Reading side-chain swaps in a minibinder for a cAMP-binding domain

The target is a protein from Eubacteriales, annotated as the cAMP-binding domain of CRP or of a regulatory subunit of cAMP-dependent protein kinases.

Target sequence: MFKELENSELFKGFDSEQIHNMLKKINYKIEEFSKGEVIAMEGENVESLGIVLSGEINVNKMYENGKQFQVKKIVCGDLIGHGFVFSDINYYSSTLISNDYSKILFISNENIIDLCMGNRKFLSNFVRLLSNQVIYLSERLKFISCGTIRQKIINYLLTEYKKQKTLKIKIFVTRKKMAEIFGVTRPALSNEMIRMKKEGLIKYKEDIIEIIDIYKLEEELEK

Starting binder sequence: SIAELIAEYERYMTDEERWVAYAVERWLKRRRRAGGDDSEEAEREALKVVRRLVALARRRRERQ

Folding the sequences together gives this model.
């Protein structure tokens, strides 16, 4: 248990002995789930933060805007409910179903507060985790708010440029998946990429998209 | 019922959607066996999830 927790963002910088001593002072629950078992139903209250100790969990998201259904997978070290456990509106927004035999550590919101009060580094980790989620959601909102396919491509490339720190962006998803993320057809994505290549904004081959002129790309976003 | 809704629409669901529908049905059956005061609430929440899956499946059926 404690070695698995070392890999979580909450216990980053703690060793197993430190984690053991911290958890000894609070009440927690370890729950086990069989394959296909519901861990949390959409709409249920979020009163505990969960940490995956082992196994694999499907987060089943149903989107209203495109009638999309998506599955996100979470694994050992990943968190459940961390964005909602202290929220005024504290309900699960997705249905969580175990995809394999899984073990999850649950810590109530009150015990998370006790850990934060007792350990400055744990508090710092928790605040950092939430801050990073705010940035991630802000970036996703910018992406969703783009009106044109071109703007969606540009926002994607600029985000990856900041992450990869290179003008030659490695793409880890297929064009099909890319089109799904953008909410467009694959032919529409391909046609826009061809137009951007002809205009000298990008080059591409297979899994590399190269930004030719970063400033010109940014100017296109403002149009 | 949830079982009846799933049976009527499951052929128009994706494999992933069916898997969720069946998991929700099992979850509800377990909650009913436990006999807690929250069994009506559990049924309501399960039905919300299943109805949304059925709505997706119904649209696929109508496009045929």
């Amino acid at each position: 248990m404690f070695k698995e927790l070392e890999n979580s963002e909450l216990f980053k910088g703690f060793d197993s002995e430190q984690i053991h001593n911290m958890l000894k002072k609070i009440n927690y629950k370890i729950e086990e789930f069989s394959k296909g078992e519901v861990i949390a139903m959409e709409g249920e209250n979020v009163e505990s933060l969960g940490i995956v100790l082992s196994g694999e969990i499907n987060v089943n998201k149903m989107y209203e805007n495109g009638k999309q259904f998506q599955v996100k997978k979470i694994v050992c070290g990943d968190l459940i409910g961390h964005g909602f456990v202290f929220s005024d509106i504290n309900y699960y927004s997705s249905t969580l179903i175990s995809n394999d035999y899984s073990k999850i550590l649950f810590i109530s919101n009150e015990n998370i507060i006790d850990l934060c009060m007792g350990n400055r580094k744990f508090l710092s980790n928790f605040v950092r985790l939430l801050s990073n989620q705010v940035i991630y959601l802000s970036e996703r909102l910018k992406f969703i708010s783009c009106g044109t396919i071109r703007q969606k491509i540009i926002n994607y490339l600029l985000t990856e440029y900041k992450k990869q720190k290179t003008l030659k962006i490695k793409i880890f998803v297929t064009r099909k998946k890319m089109a799904e993320i953008f909410g467009v057809t694959r032919p529409a994505l391909s046609n826009e990429m061809i137009r951007m290549k002809k205009e000298g904004l990008i080059k591409y081959k297979e899994d590399i998209i190269e930004i030719i002129d970063i400033y010109k790309l940014e100017e296109e976003l403002e149009k | 019922s949830i079982a009846e809704l799933i049976a009527e629409y499951e052929r128009y669901m994706t494999d992933e959607e069916r898997w969720v529908a069946y998991a929700v049905e099992r979850w509800l059956k377990r909650r009913r066996r436990a006999g807690g005061d929250d069994s009506e609430e559990a049924e309501r929440e399960a039905l919300k999830v299943v109805r949304r899956l059925v709505a997706l499946a119904r649209r696929r059926r109508e496009r045929q």

All structures and binding outcomes here are computed predictions, not measurements.

The first trial swaps R to K at position 52, in the binder's third helix. The arginine forms salt bridges with the target's loop residues E42 and E64 and rests against its M62. How would this swap change the interaction with the target?

Prediction: It would strengthen it. K52 keeps the salt bridges and the contact with M62. Lysine is a little shorter and carries its charge on a more compact tip, which may fit better between the glutamates, though the unchanged contacts do not explain the gain. This design becomes the current lead.

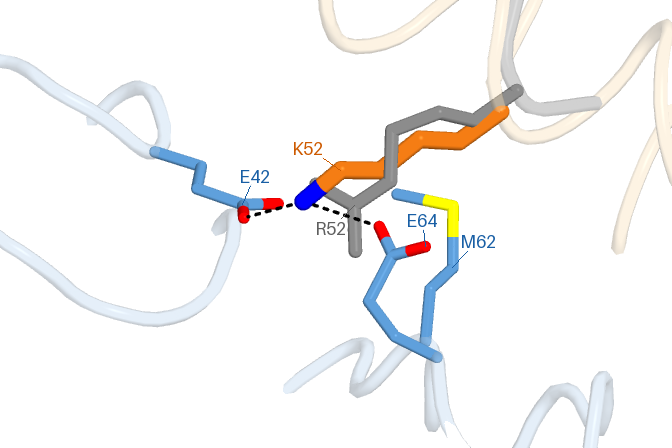
The swap of R to K at binder position 52, with the old side chain in gray, the new one in orange, and target residues E42, M62 and E64 in blue. Throughout, dashed lines are the polar contacts of just the one model drawn; the discussion ignores those that don't recur across predictions.

The next trial swaps W to F at position 19, in the binder's second helix, where the tryptophan lies against the target's G36 and I97. What is the binding verdict?

Prediction: Unfavorable, with much weaker binding. The variant finds no reliable placement on the target, so there are no new contacts to read. Phenylalanine is still aromatic but offers less surface, which may matter in this particular sequence. The current lead keeps W19.

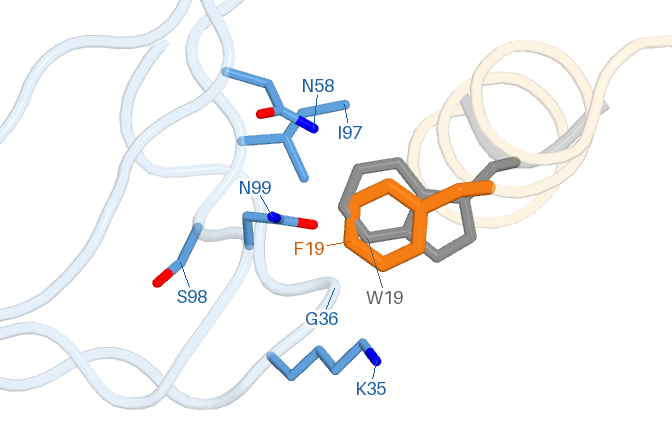
W to F at binder position 19, beside target residues K35, G36, N58, I97 and N99.

In the binder's third helix, L56 leans on the target's K67 and F69. Is the binder improved by swapping L to V at position 56?

Prediction: It appears not; binding worsens sharply. How this variant would dock is uncertain. Valine is shorter and branches next to the backbone, so it may both fall short of the target and suit the helix less well. L56 stays.

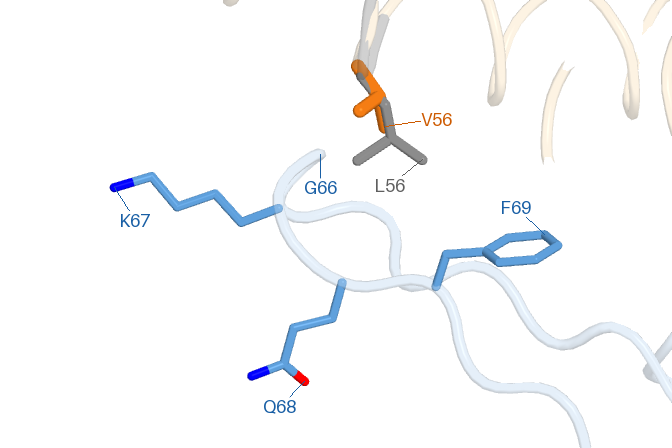
L to V at binder position 56, near target residues G66, K67, Q68 and F69.

Back at position 52, the binder's lysine pairs with the target's E42 and E64 and touches its M62. Does swapping K to E here make for a weaker binder?

Prediction: Yes, a far weaker one. No trustworthy bound arrangement emerges. The likely cause is charge: arginine and lysine can each pair with the target's glutamates, whereas another glutamate would repel them. The current lead retains K52.

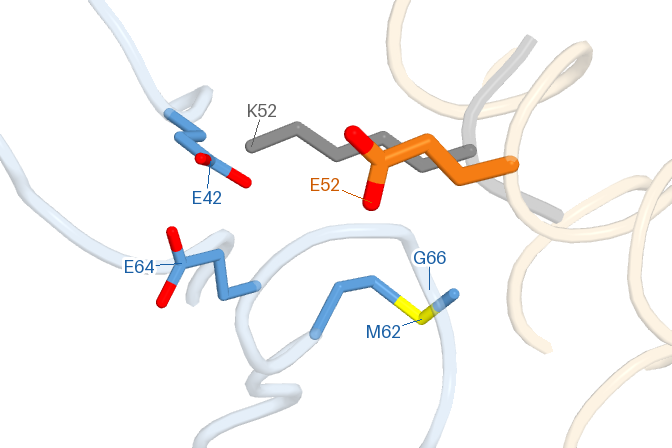
K to E at binder position 52, with target residues E42, M62, E64 and G66.

The binder's V49, also in the third helix, nestles against the target's M41 and M62. Is binding gained or reduced by swapping V to W at position 49?

Prediction: Greatly reduced. The modelled complex no longer has a well-defined fit. Methionines generally welcome nonpolar partners, but a space that suits valine probably cannot take tryptophan's large, rigid rings without pushing the proteins apart. V49 remains.

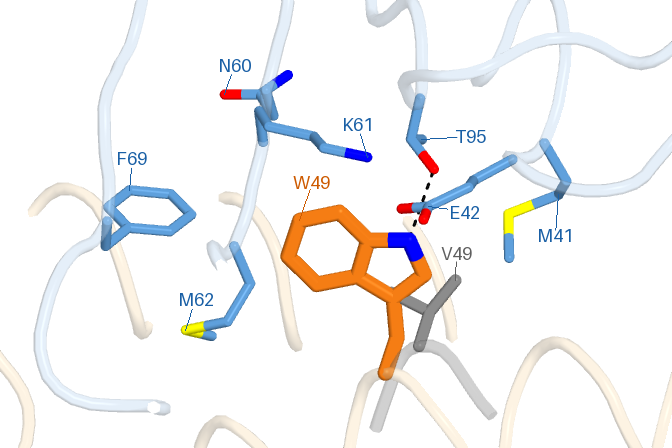
V to W at binder position 49, among target residues including M41, N60, M62 and F69.

One helical turn earlier, the binder's E45 touches G43, which sits between E42 and E44 in a target loop. How would swapping E to K at position 45 change the interaction?

Prediction: It would strengthen it. K45 still touches the target's G43 and now reaches its E44, while the binder's V49 loses contact with the target's M41. No new salt bridge appears, but replacing a negative charge with a positive one beside an acidic loop plausibly turns repulsion into attraction. The current lead now carries K45 and K52.

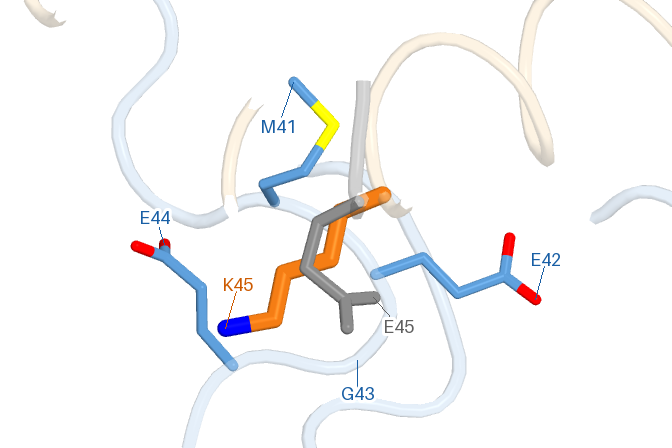
E to K at binder position 45, next to target residues M41, E42, G43 and E44.

In this lead, the binder's W19 rests on the target's G36. What is the binding verdict on swapping W to F at position 19, now with K45 present?

Prediction: Favorable, with stronger binding. F19 lies against the target's K35, G36 and I97, and the binder's V49 regains its contact with the target's M41. The same swap was predicted to be very damaging before, and the only sequence difference is at binder position 45. Perhaps K45 steadies the complex enough for the smaller ring to settle in, though the contacts do not establish this. A swap's predicted effect can evidently depend on the rest of the binder. F19 joins K45 and K52 in the current lead.

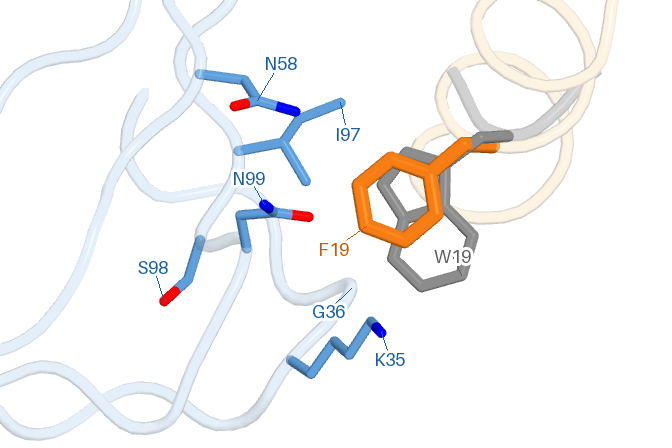
W to F at binder position 19 in the design carrying K45, with target residues including K35, G36 and I97.

Next door, the binder's V20 sits against N60, F69 and I97 on the target's strands. Is the binder improved by swapping V to N at position 20?

Prediction: It appears not; binding worsens. N20 touches the same target residues. Elsewhere, contact with the target's F69 is gained by the binder's L56 and lost by its E16. Asparagine is close to valine in size, so the likely cost is a polar amide, which prefers water or hydrogen-bond partners, pressed against nonpolar F69 and I97. V20 is kept.

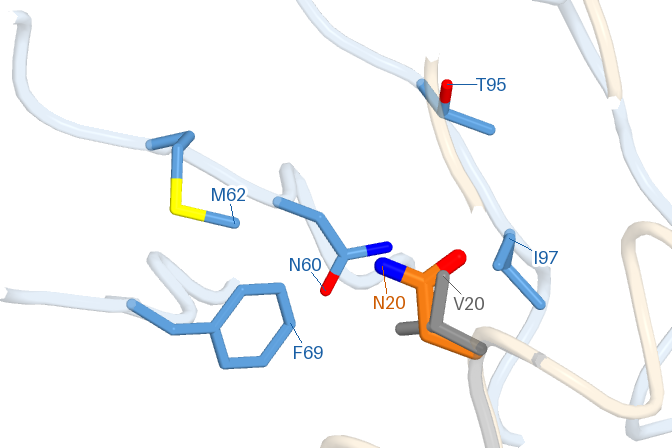
V to N at binder position 20, facing target residues N60, M62, F69, T95 and I97.

The binder's A55, in the third helix, only grazes the target's G66. Does swapping A to K at position 55 make for a weaker binder?

Prediction: Not weaker, just about equivalent. The longer K55 makes fuller contact with the target's G66, while the binder's E16 slips off the target's F69. The lysine forms no salt bridge, and a flexible side chain at the rim probably adds little by brushing a loop. The current lead keeps A55.

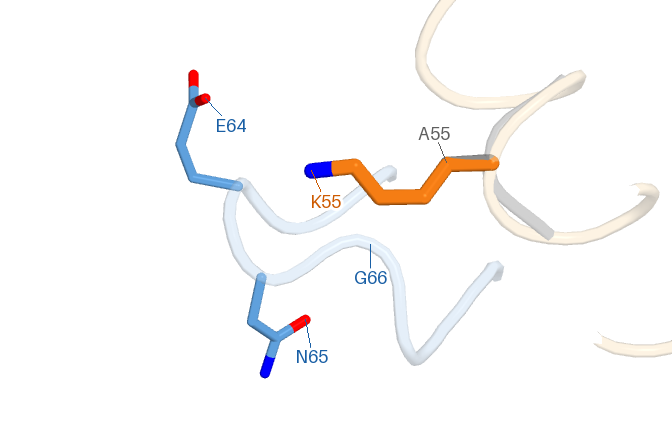
A to K at binder position 55, beside target residues E64, N65 and G66.

In the binder's second helix, E16 lies against the target's F69 and V71. Is binding gained or reduced by swapping E to H at position 16?

Prediction: Neither; it is essentially unchanged. H16 keeps those contacts, reaches the target's N58 and hydrogen-bonds to its N60. The binder's K52 adds a hydrogen bond to the backbone of the target's M62, and the binder's L56 meets the target's F69. However, the binder's V20 loses the target's N60 and F69, and the binder's V49 loses the target's M41. The gains and losses seem to cancel, so a new hydrogen bond needs to be weighed against what shifts around it. E16 stays.

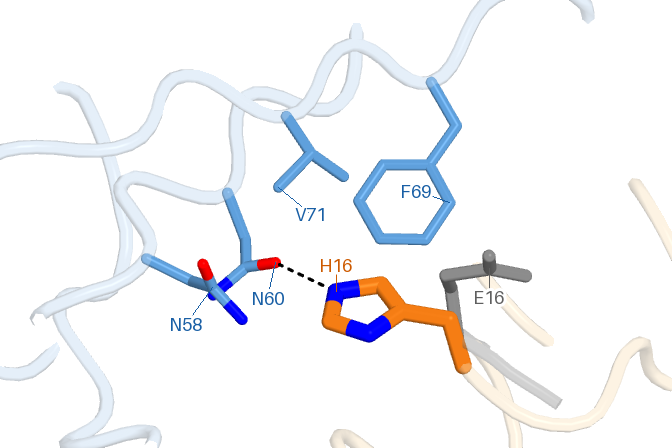
E to H at binder position 16, with target residues N58, N60, F69 and V71.

The binder's F19 covers the target's K35, G36 and I97. How would swapping F to H at position 19 change the interaction?

Prediction: It would weaken it. H19 only skims the target's G36 and I97, and the binder's R59 ends up near the target's K67, a like charge. The smaller, more polar ring probably covers this patch less well than phenylalanine does. The current lead holds on to F19.

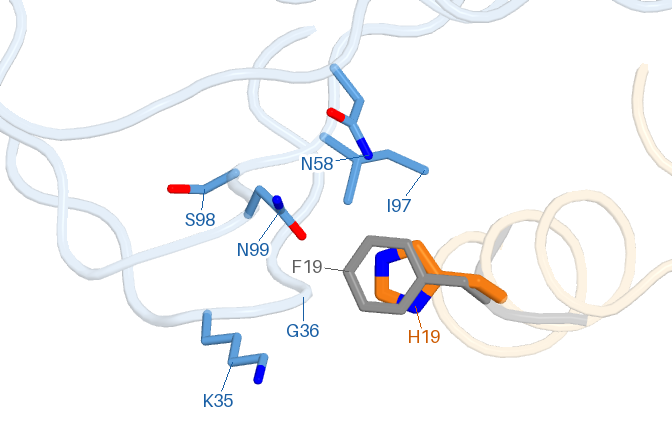
F to H at binder position 19, near target residues including K35, G36 and I97.

The next trial returns to the binder's V20 and its target neighbors N60, F69 and I97. What is the binding verdict on swapping V to H at position 20?

Prediction: Unfavorable, with weaker binding. H20 keeps those neighbors, hydrogen-bonds to the target's N60 and reaches its T95. The binder's L56 picks up the target's F69, but the binder's E16 loses it, and the binder's V49 comes away from the target's M62. As with asparagine, a polar group seems a poor match for this largely nonpolar spot, even with a hydrogen bond, and the extra bulk may disturb nearby packing. V20 remains.

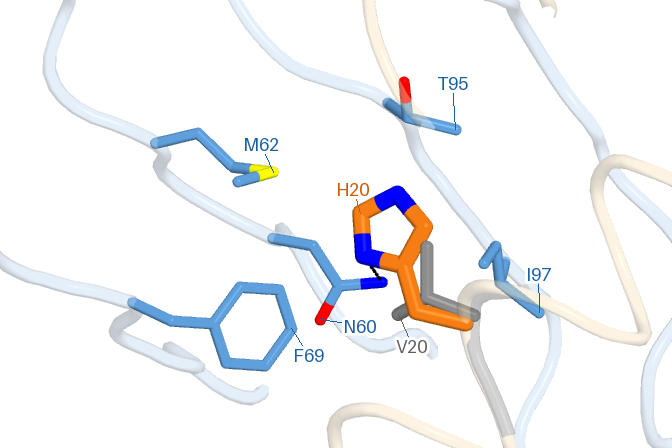
V to H at binder position 20, among target residues N60, M62, F69, T95 and I97.

K48, in the binder's third helix, makes only glancing contact with the target's E42 and E64. Is the binder improved by swapping K to E at position 48?

Prediction: It appears not; little changes. E48 has no lasting contact with the target. The same charge reversal was predicted to be very costly at binder position 52, but that lysine formed salt bridges, whereas this side chain can probably just turn toward water. K48 stays in the current lead.

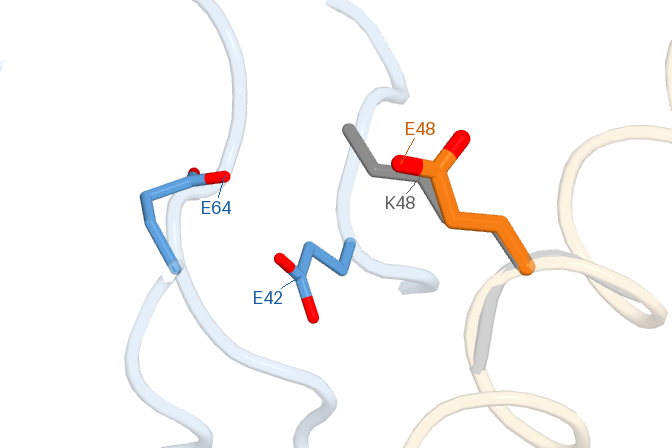
K to E at binder position 48, with target residues E42 and E64.

The binder's E17, in the second helix, rests against the target's F69. Does swapping E to K at position 17 make for a weaker binder?

Prediction: Yes, a much weaker one. The variant cannot be placed on the target with any certainty. E17 had no salt bridge to the target to lose, so its contacts do not explain so large an effect. The glutamate is retained.

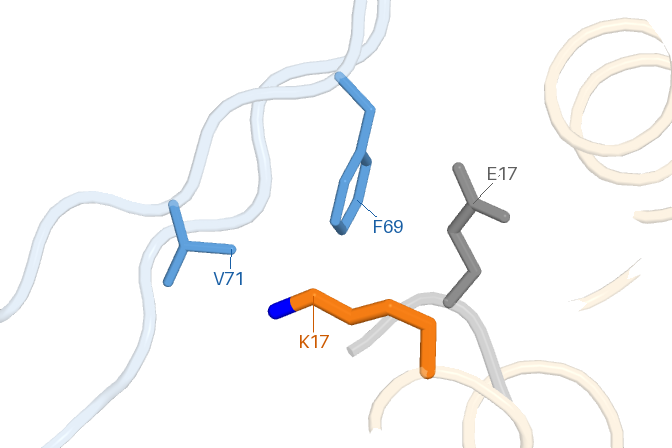
E to K at binder position 17, overlaid on the current lead's pose beside target residues F69 and V71.

Farther along that helix, the binder's W27 lies on the target's loop residues V38 and M41. Is binding gained or reduced by swapping W to F at position 27?

Prediction: Reduced. F27 touches the same target residues, but its smaller ring probably buries less of their nonpolar surface. W27 is kept.

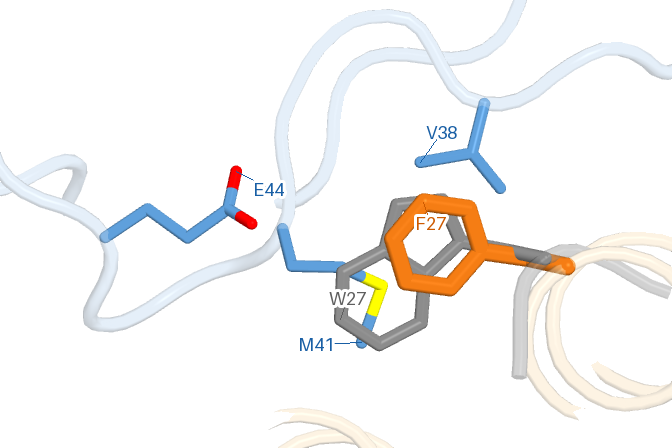
W to F at binder position 27, next to target residues V38, M41 and E44.

The best design overall carries R to K at position 52, E to K at position 45 and W to F at position 19. It is predicted to bind far better than the starting binder, with a confidently modelled interface.

Final binder sequence: SIAELIAEYERYMTDEERFVAYAVERWLKRRRRAGGDDSEEAERKALKVVRKLVALARRRRERQ

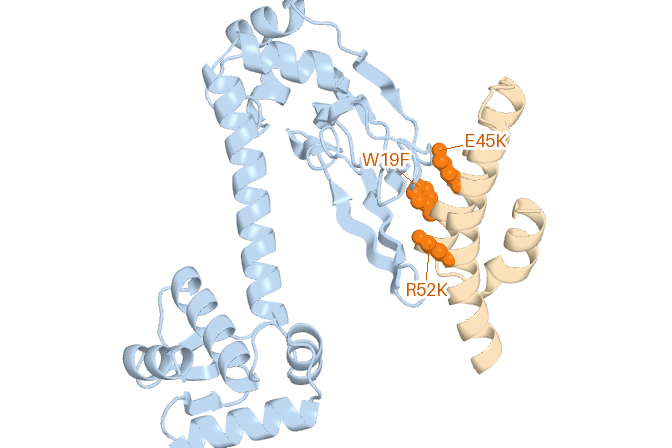
The whole final complex, with the target in pale blue, the binder in pale orange, and the side chains that differ from the start as orange spheres.

Against this target, the predictions favor a nonpolar center with side chains sized to fit. On the binder, that means valine at 20 against the target's F69 and I97, valine at 49 against its M41 and M62, tryptophan at 27 over its V38 and M41, and leucine at 56 beside its K67. Phenylalanine is preferred at binder position 19, though only in the design that already has K45. The binder's A23, V24 and L53 also line this center, but were not varied.

Beside the target's acidic E42, E44 and E64, the predictions favor positive charge, specifically lysine at binder positions 45 and 52. The binder's R30 and R31, also untested, form modelled salt bridges with the target's E37 and E44. The swaps tried at binder positions 16, 48 and 55 make little predicted difference.

The predictions argue against a negative charge at binder position 52, lysine in place of glutamate at 17, polar side chains at 20, histidine at 19, a bulky ring at 49, and smaller side chains at 27 or 56.